The starting design was a 115-residue nanobody (VHH) that sat against a DUF4440 domain-containing protein from the Rhodococcus erythropolis group, mainly through CDR2. All structures and binding effects described here are model predictions, and experiments might show something different. Residues are numbered sequentially along each chain, not by an antibody scheme.

Target sequence: MTHARTPADLHRLFGGALERRDLEALISLFDDEAVLDMGGELVSGQDNLRDALSAYLALDLTMEISTRSVHESGGIALLAAEWKSAPRTNPSLISEGVSVEVARRQPDGRWLFLVDVPSFGAN

Starting nanobody: QVQLVESGGGLVQAGGSLRLSCAASGFTVGIPAMYWYRQAPGKEREWVAAIASFFNITEYADSVKGRFTISRDNAKNTVYLQMNSLKPEDTAVYYCYVKRRGNYWGQGTQVTVSA

In silico complex, binder last:
């Protein structure tokens, strides 16, 4: 089962796909219209998303993601998560931050990321 | 057409600082991971630093941690490497690199650190 049935499933599925280094599973969690804040630049499009996620996977980092909050109304959800990341070869070099996302429920009941700010408040 | 052009190298005394620039064209530096590598005479090219925008993460080789900082300026489509506390063993040609449907290298900029 690879579909988000609740908004919070998105964080769990994203974390799992990162652990497996499964680029297609990661991409599948995003709405075709998704907009991402890429370190202060807003980007969209599946090619750009693929480039960004592929680049992240190439760094071979661990990632822990913990859902901080979910606020849902009318098929739209606002999510926040705390995350920690470290190189697999040196787990003491921890990077951490907060992500904020908007998710939208699809006609088939799946939830997808529509707006993603993976490092909220960072710049 | 992807192009990378490094600049800012030069001769500096041990303990000094330099800032390298990598001007990019044909793609936006804020999307793919950008890398600095270096190659000393007679040695293989080695990784120095990386910046990835998705989680806004930077990583460094152990030999340069705490001394070097990678950053980017999206408005100028440029990536930087600030090099502080330089040592003679940092002497090398420094290369900017991106992997985006291919492997693209700049032509390099020489950094020479005198004792």
């Amino acid at each position: 089962m690879t579909h988000a049935r609740t908004p919070a499933d998105l964080h769990r599925l994203f974390g799992g796909a990162l652990e497996r280094r499964d680029l297609e599973a990661l991409i599948s969690l995003f709405d075709d219209e998704a907009v991402l804040d890429m370190g202060g630049e807003l980007v969209s499009g599946q090619d750009n998303l693929r480039d960004a996620l592929s680049a992240y996977l190439a760094l071979d980092l661990t990632m822990e993601i913990s859902t901080r909050s979910v606020h849902e109304s009318g098929g739209i959800a606002l999510l926040a998560a705390e995350w920690k990341s470290a190189p697999r070869t040196n787990p003491s070099l921890i990077s951490e931050g907060v992500s904020v996302e908007v998710a939208r429920r699809q006609p088939d009941g799946r939830w997808l990321f529509l707006v993603d700010v993976p490092s909220f408040g960072a710049n | 057409q992807v192009q990378l052009v490094e600049s800012g190298g030069g001769l500096v005394q041990a303990g000094g600082s330099l800032r390298l620039s990598c001007a990019a064209s044909g793609f936006t530096v804020g999307i793919p991971a950008m890398y600095w590598y270096r190659q000393a005479p007679g040695k293989e090219r080695e990784w120095v630093a990386a910046i990835a925008s998705f989680f806004n993460i930077t990583e460094y080789a152990d030999s340069v941690k705490g001394r070097f900082t990678i950053s980017r300026d999206n408005a100028k489509n440029t990536v930087y490497l600030q090099m502080n506390s330089l040592k003679p063993e940092d002497t090398a040609v420094y290369y900017c690199y991106v992997k985006r449907r291919g492997n693209y290298w700049g032509q390099g900029t020489q950094v020479t650190v005198s004792a």

In CDR2, F54 and F55 lay among hydrophobic target residues including F14, L36, M63 and P118, while I57 met target Y56, L61 and W83. In CDR1, I31 rested against target V43 and N48, and in CDR3, R100 formed a salt bridge with target D51. Each variant was made from, and compared with, the best design so far, called the baseline. All substitutions were in the binder.

T28Y in CDR1 with F54L in CDR2 was predicted to weaken binding greatly. T28 had only grazed target E41, whereas F54 had been surrounded by target F14, L36, M38, A52, L53 and P118. The variant could not be placed reliably on the target. Leucine may have filled that hydrophobic site less well, although its effect was not separated from that of T28Y.

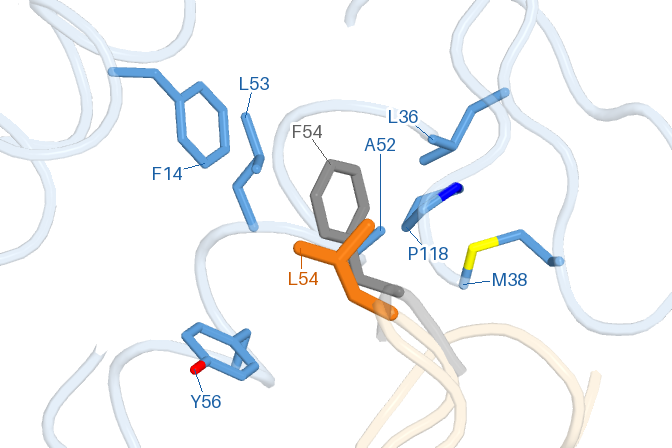
F54L among target F14, L36, M38, A52, L53, Y56 and P118, with the old side chain gray, the new one orange and target residues blue. Each close-up shows one of several predicted models, with close polar atoms joined by dashes; some don't hold up in repeat predictions, and the text doesn't count them.

A52V in CDR2 was predicted to strengthen binding. Alanine had scarcely reached target L59, but valine lay against target A55, Y56 and L59, suggesting that its two extra methyl groups filled spare hydrophobic space. The backbone of binder G30 also gained a hydrogen bond to target E41. This variant became the baseline.

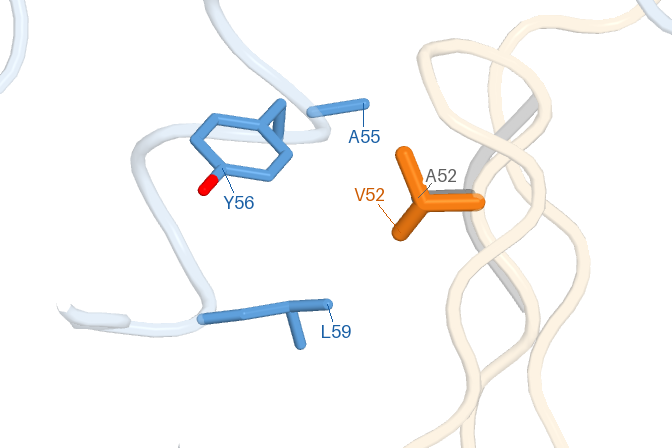
A52V beside target A55, Y56 and L59.

With G30Y in CDR1 and I57N in CDR2, predicted affinity fell. Y30 traded the backbone hydrogen bond for contact with target M38, V43, N48 and A52. N57 hydrogen-bonded to target Y56 and S85 but lost the isoleucine's contact with W83. The new bonds may not have repaid the cost of burying a polar amide, though either substitution could have been responsible.

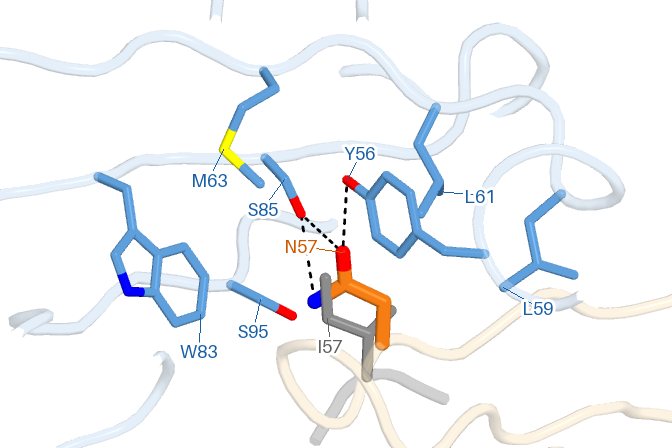
I57N near target Y56, L61, W83 and S85.

When I57Y in CDR2 was paired with R100L in CDR3, the modelled interaction got much weaker. No dependable binding arrangement emerged. Leucine could not reproduce the arginine's salt bridge with target D51 or its hydrogen bond to N48, and tyrosine may have been too bulky beside target Y56, L61 and W83. The two effects could not be told apart.

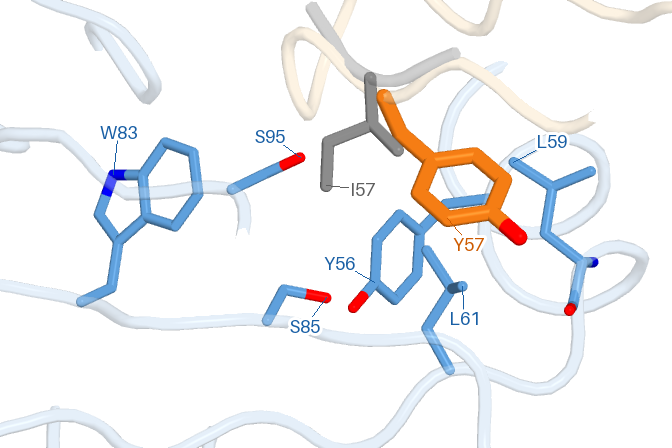
I57Y, with the variant laid onto the earlier design's pose, near target Y56, L61 and W83.

A33V in CDR1 was expected to hurt binding severely. Alanine had made only glancing contact with target A55, yet the valine variant had no well-defined position on the target. That contact alone did not explain the loss; a branched side chain may have crowded the interface or disturbed the loop.

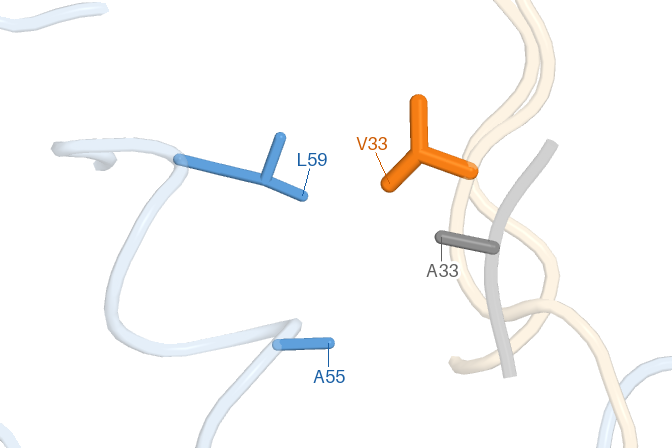
A33V beside target A55 and L59.

G30P in CDR1 left predicted affinity essentially unchanged. Proline, which has no backbone NH to donate, rested against target E41 and V43 in place of the hydrogen bond to E41, and binder V52 lost contact with target A55. Gains and losses apparently balanced, and the baseline was kept.

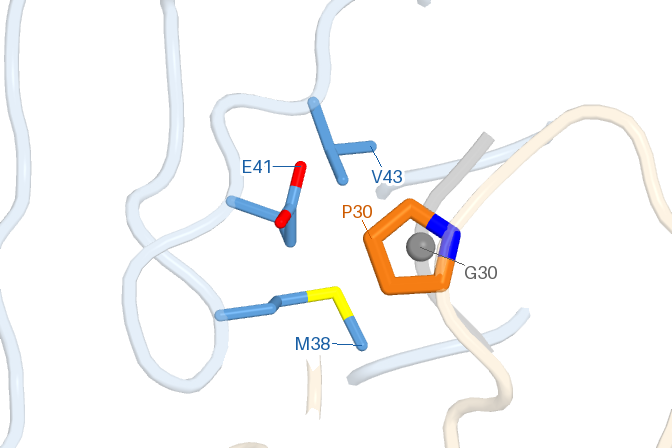
G30P with target M38, E41 and V43.

S53D in CDR2 was predicted to weaken binding. Both serine and aspartate lay against target M38, but binder P32 lost its own contact with that methionine. A carboxylate is costly to strip of water, and this nonpolar neighbor probably offered little in return.

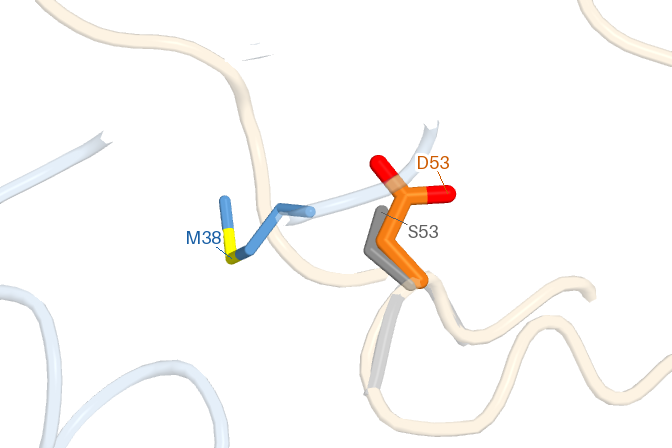
S53D next to target M38.

V29S in CDR1 together with S53A in CDR2 made no clear difference to the modelled interaction. V29 had skimmed target E41, V43 and N48, and serine formed a hydrogen bond to N48. A53 kept the contact with target M38, suggesting that the hydroxyl at this position was dispensable, unless the two changes offset each other. Neither was carried forward.

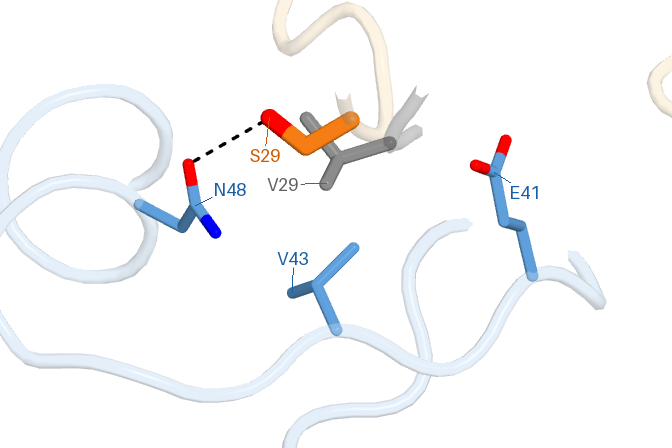
V29S near target E41, V43 and N48.

With P32R in CDR1, predicted affinity fell sharply. Proline had sat against target M38 and D51, and the arginine variant yielded no trustworthy complex, despite the nearby acidic residue. The position probably needed the compactness of proline or its restraint on the backbone.

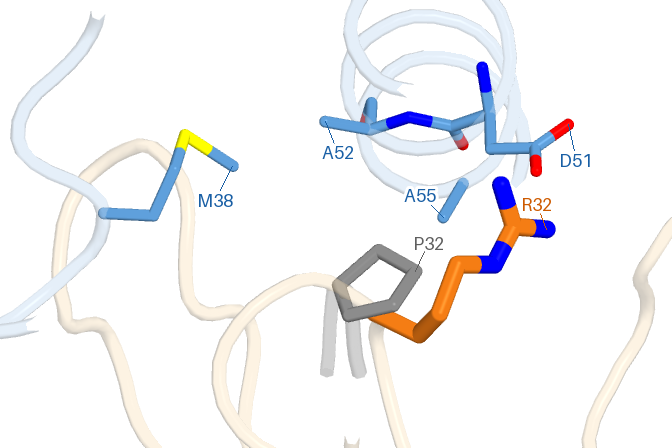
P32R among target M38, D51, A52 and A55.

G30K in CDR1 was expected to hurt binding. Lysine replaced the backbone hydrogen bond to target E41 with a salt bridge, and binder R101 gained another with target D47. These added contacts did not account for the result, although exposed ion pairs often contribute little once lost hydration and side-chain freedom are considered.

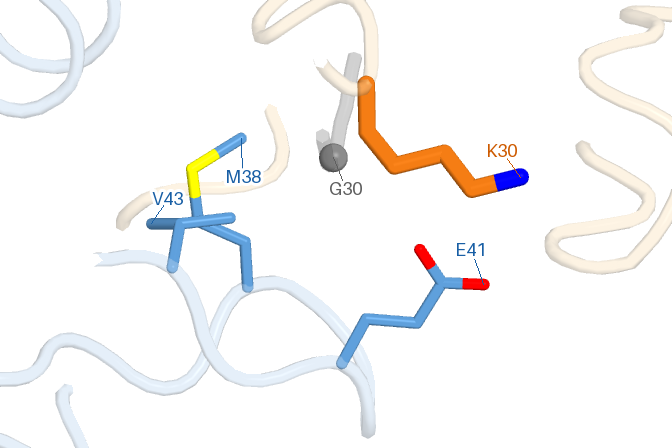
G30K with target M38, E41 and V43.

Combining V29G and G30P in CDR1 made the modelled interaction stronger. G29 had no persistent target contact, P30 settled against target V43 and N48, and binder P32 exchanged contact with target M38 for A55. Because G30P alone had been neutral on the same baseline, V29G made the difference in this pairing, perhaps by giving the backbone freedom to accommodate proline. Both substitutions joined A52V in the baseline.

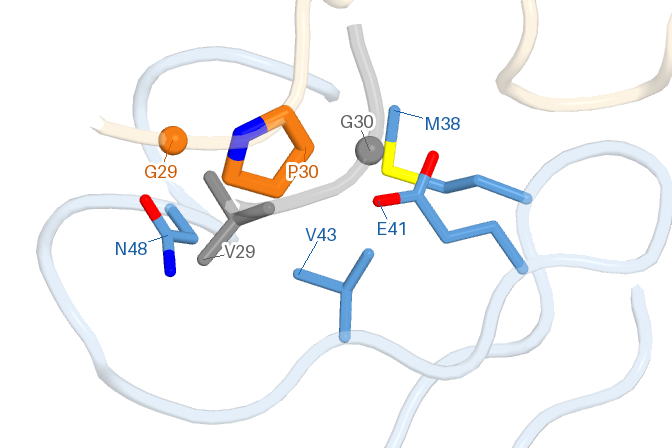
V29G and G30P near target M38, E41, V43 and N48.

P32E in CDR1 with F55L in CDR2 was predicted to weaken binding greatly. The variant's placement was too uncertain for contacts to be assigned. P32 had touched target D51, A52 and A55, so glutamate may have been repelled by D51 or, as suggested for arginine, simply fitted poorly. Leucine also removed an aromatic ring from among target F14, Y56, M63, W83 and P118. Either change could have dominated.

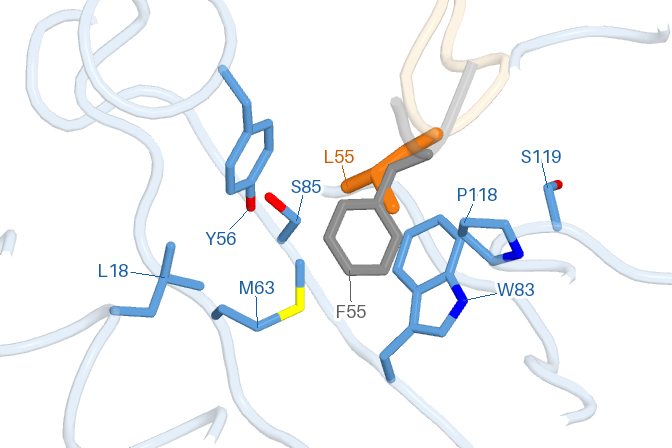
F55L among target L18, Y56, M63, W83 and P118.

With I57V and T58A, both in CDR2, predicted affinity rose. Valine retained the isoleucine's contacts with target Y56, L61 and W83. Position 58 stayed peripheral, brushing target S95 as threonine and L61 as alanine, while binder R100 lost its salt bridge with target D51. The contacts did not explain the gain, and neither substitution could be credited alone. Both entered the baseline.

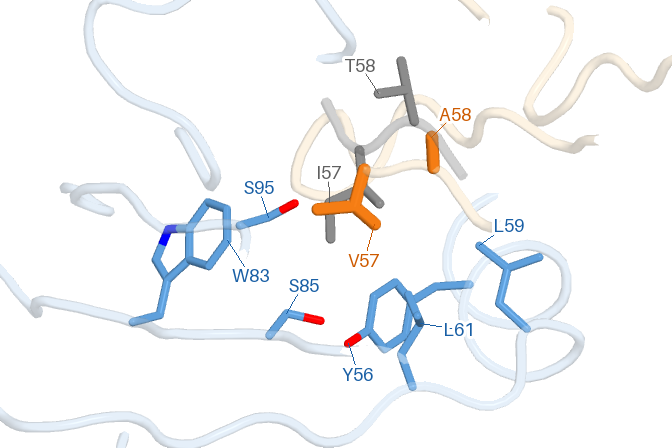
I57V and T58A near target Y56, L61, W83 and S95.

P30T in CDR1 plus N56Y in CDR2 made the modelled interaction far weaker. Threonine kept the contact with target M38 and hydrogen-bonded to E41, but gave up those with V43 and N48. Binder N56 had lightly touched target S119, A122 and N123, whereas its replacement found no steady partner. Elsewhere, binder P32 lost target A55 and R100 regained its bridge to target D51. Looser CDR1 packing or an altered CDR2 turn could have contributed.

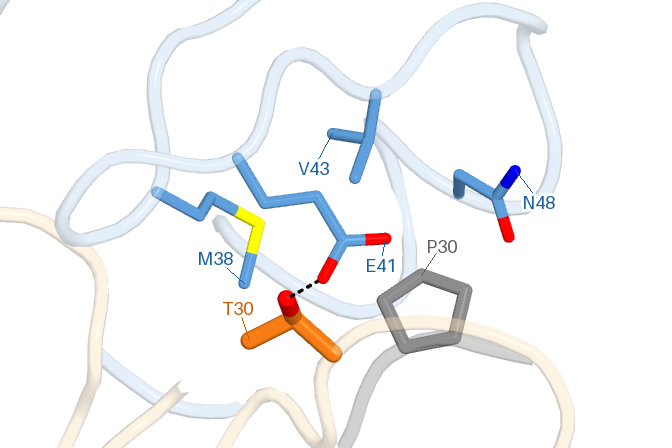
P30T with target M38, E41, V43 and N48.

F55G and E59Q, both in CDR2, were together expected to hurt binding. Glycine made a backbone hydrogen bond to target S119 but lacked the ring that had met F14, Y56, M63, W83 and P118. Q59 kept contact with target L59 and added P87. The vacated hydrophobic site seemed the likelier cause, though F55G was not tested alone.

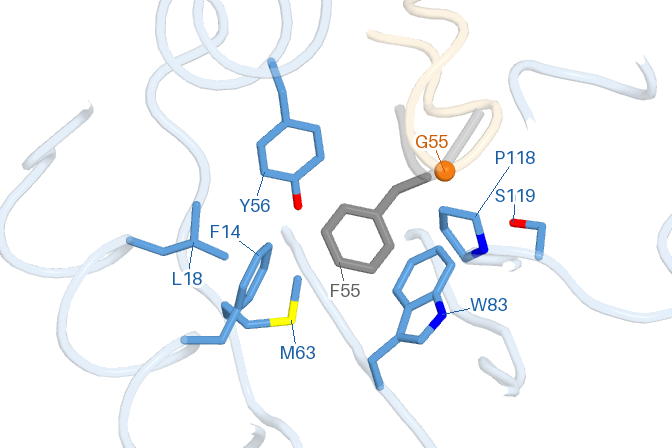
F55G among target F14, Y56, M63, W83, P118 and S119.

After R100S and R101W in CDR3, predicted affinity fell steeply. In the baseline, R101 had supplied the salt bridge to target D51, with R100 only skirting N48 and D51. In the variant the nanobody shifted, with W101 against target L57 and A58, and S100 just reaching A58. Binder P30 left target V43 and N48, binder P32 moved from target D51 to L59, and framework W47 met target L93. Removing both positive charges may have released an anchor, while tryptophan may have favored a different patch.

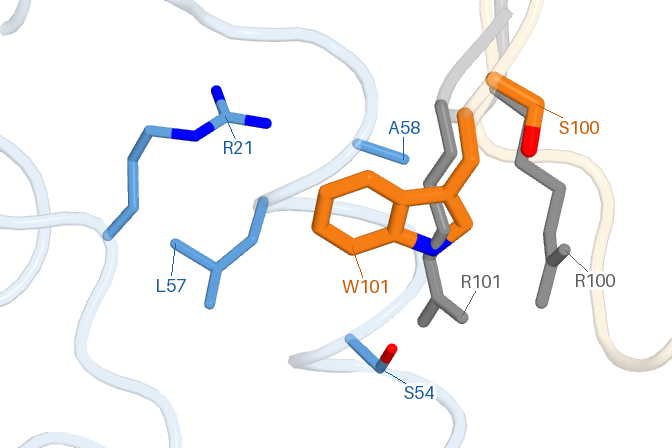
R100S and R101W, with the old binder laid onto the new pose, near target R21, S54, L57 and A58.

Y35M in CDR1 was predicted to weaken binding. Neither side chain touched the target consistently, but binder F54 lost contact with target A52. The effect was presumably indirect, with tyrosine perhaps supporting the neighboring loops.

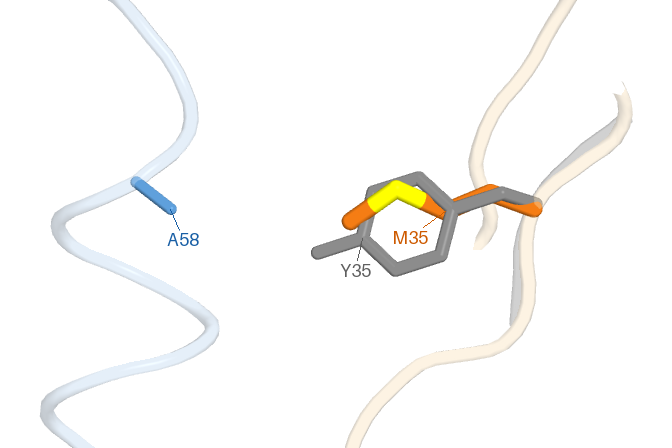
Y35M shown with target A58.

P30D with A33I, both in CDR1, was expected to hurt binding severely. No reliable bound arrangement was found. Aspartate put a charge where proline had met target M38, V43 and N48, close to the acidic E41, and isoleucine added bulk near target A55. The result resembled that of A33V, consistent with little room at binder position 33, although P30D may also have contributed.

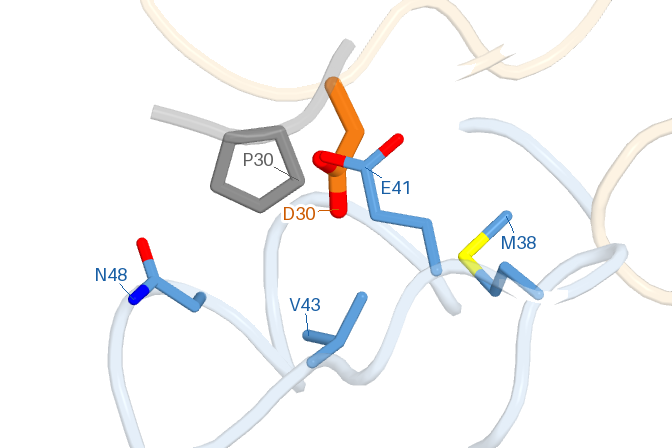
P30D with target M38, E41, V43 and N48.

The best design overall carried V29G, G30P, A52V, I57V and T58A. It was predicted to bind far more strongly than the starting nanobody, and its interface was modelled with moderate confidence.

Final nanobody: QVQLVESGGGLVQAGGSLRLSCAASGFTGPIPAMYWYRQAPGKEREWVAAIVSFFNVAEYADSVKGRFTISRDNAKNTVYLQMNSLKPEDTAVYYCYVKRRGNYWGQGTQVTVSA

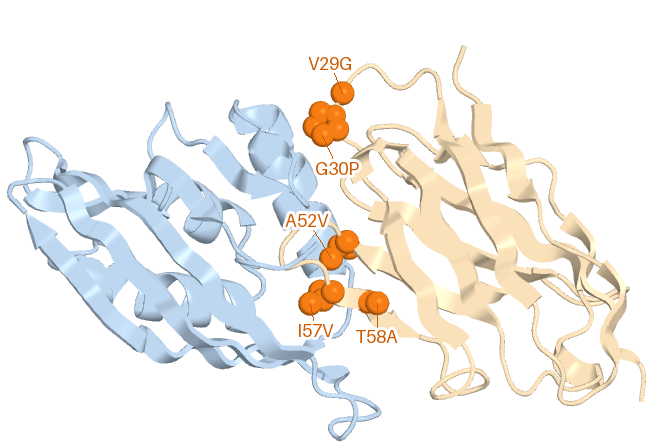
The whole final complex, with the target pale blue, the binder pale orange and side chains that differ from the start as orange spheres.

The predictions favored a hydrophobic CDR2 at the center of the interface. Aromatic F54 and F55 occupied the site lined by target F14, L36, L53, Y56, M63, W83 and P118. Every variant that replaced either ring fared worse, although each included a second substitution. Compact aliphatic residues suited the flanks, with V52 against target A55, Y56 and L59, and V57, gained together with A58, against target Y56, L61 and W83. A small, uncharged residue at binder position 53 suited target M38.

Around this core, the predictions favored a CDR1 with G29 preceding P30, proline at 32, alanine at 33 and tyrosine at 35, along with a CDR3 arginine within reach of target D51. They disfavored charged side chains at binder positions 30, 32 and 53, larger branched ones at 33, and the joint replacement of R100 and R101. Asparagine and tyrosine at 57 also appeared unfavorable, though only in paired substitutions. New hydrogen bonds or salt bridges were not in themselves a sign of higher predicted affinity, and preserving a close hydrophobic fit was the better guide.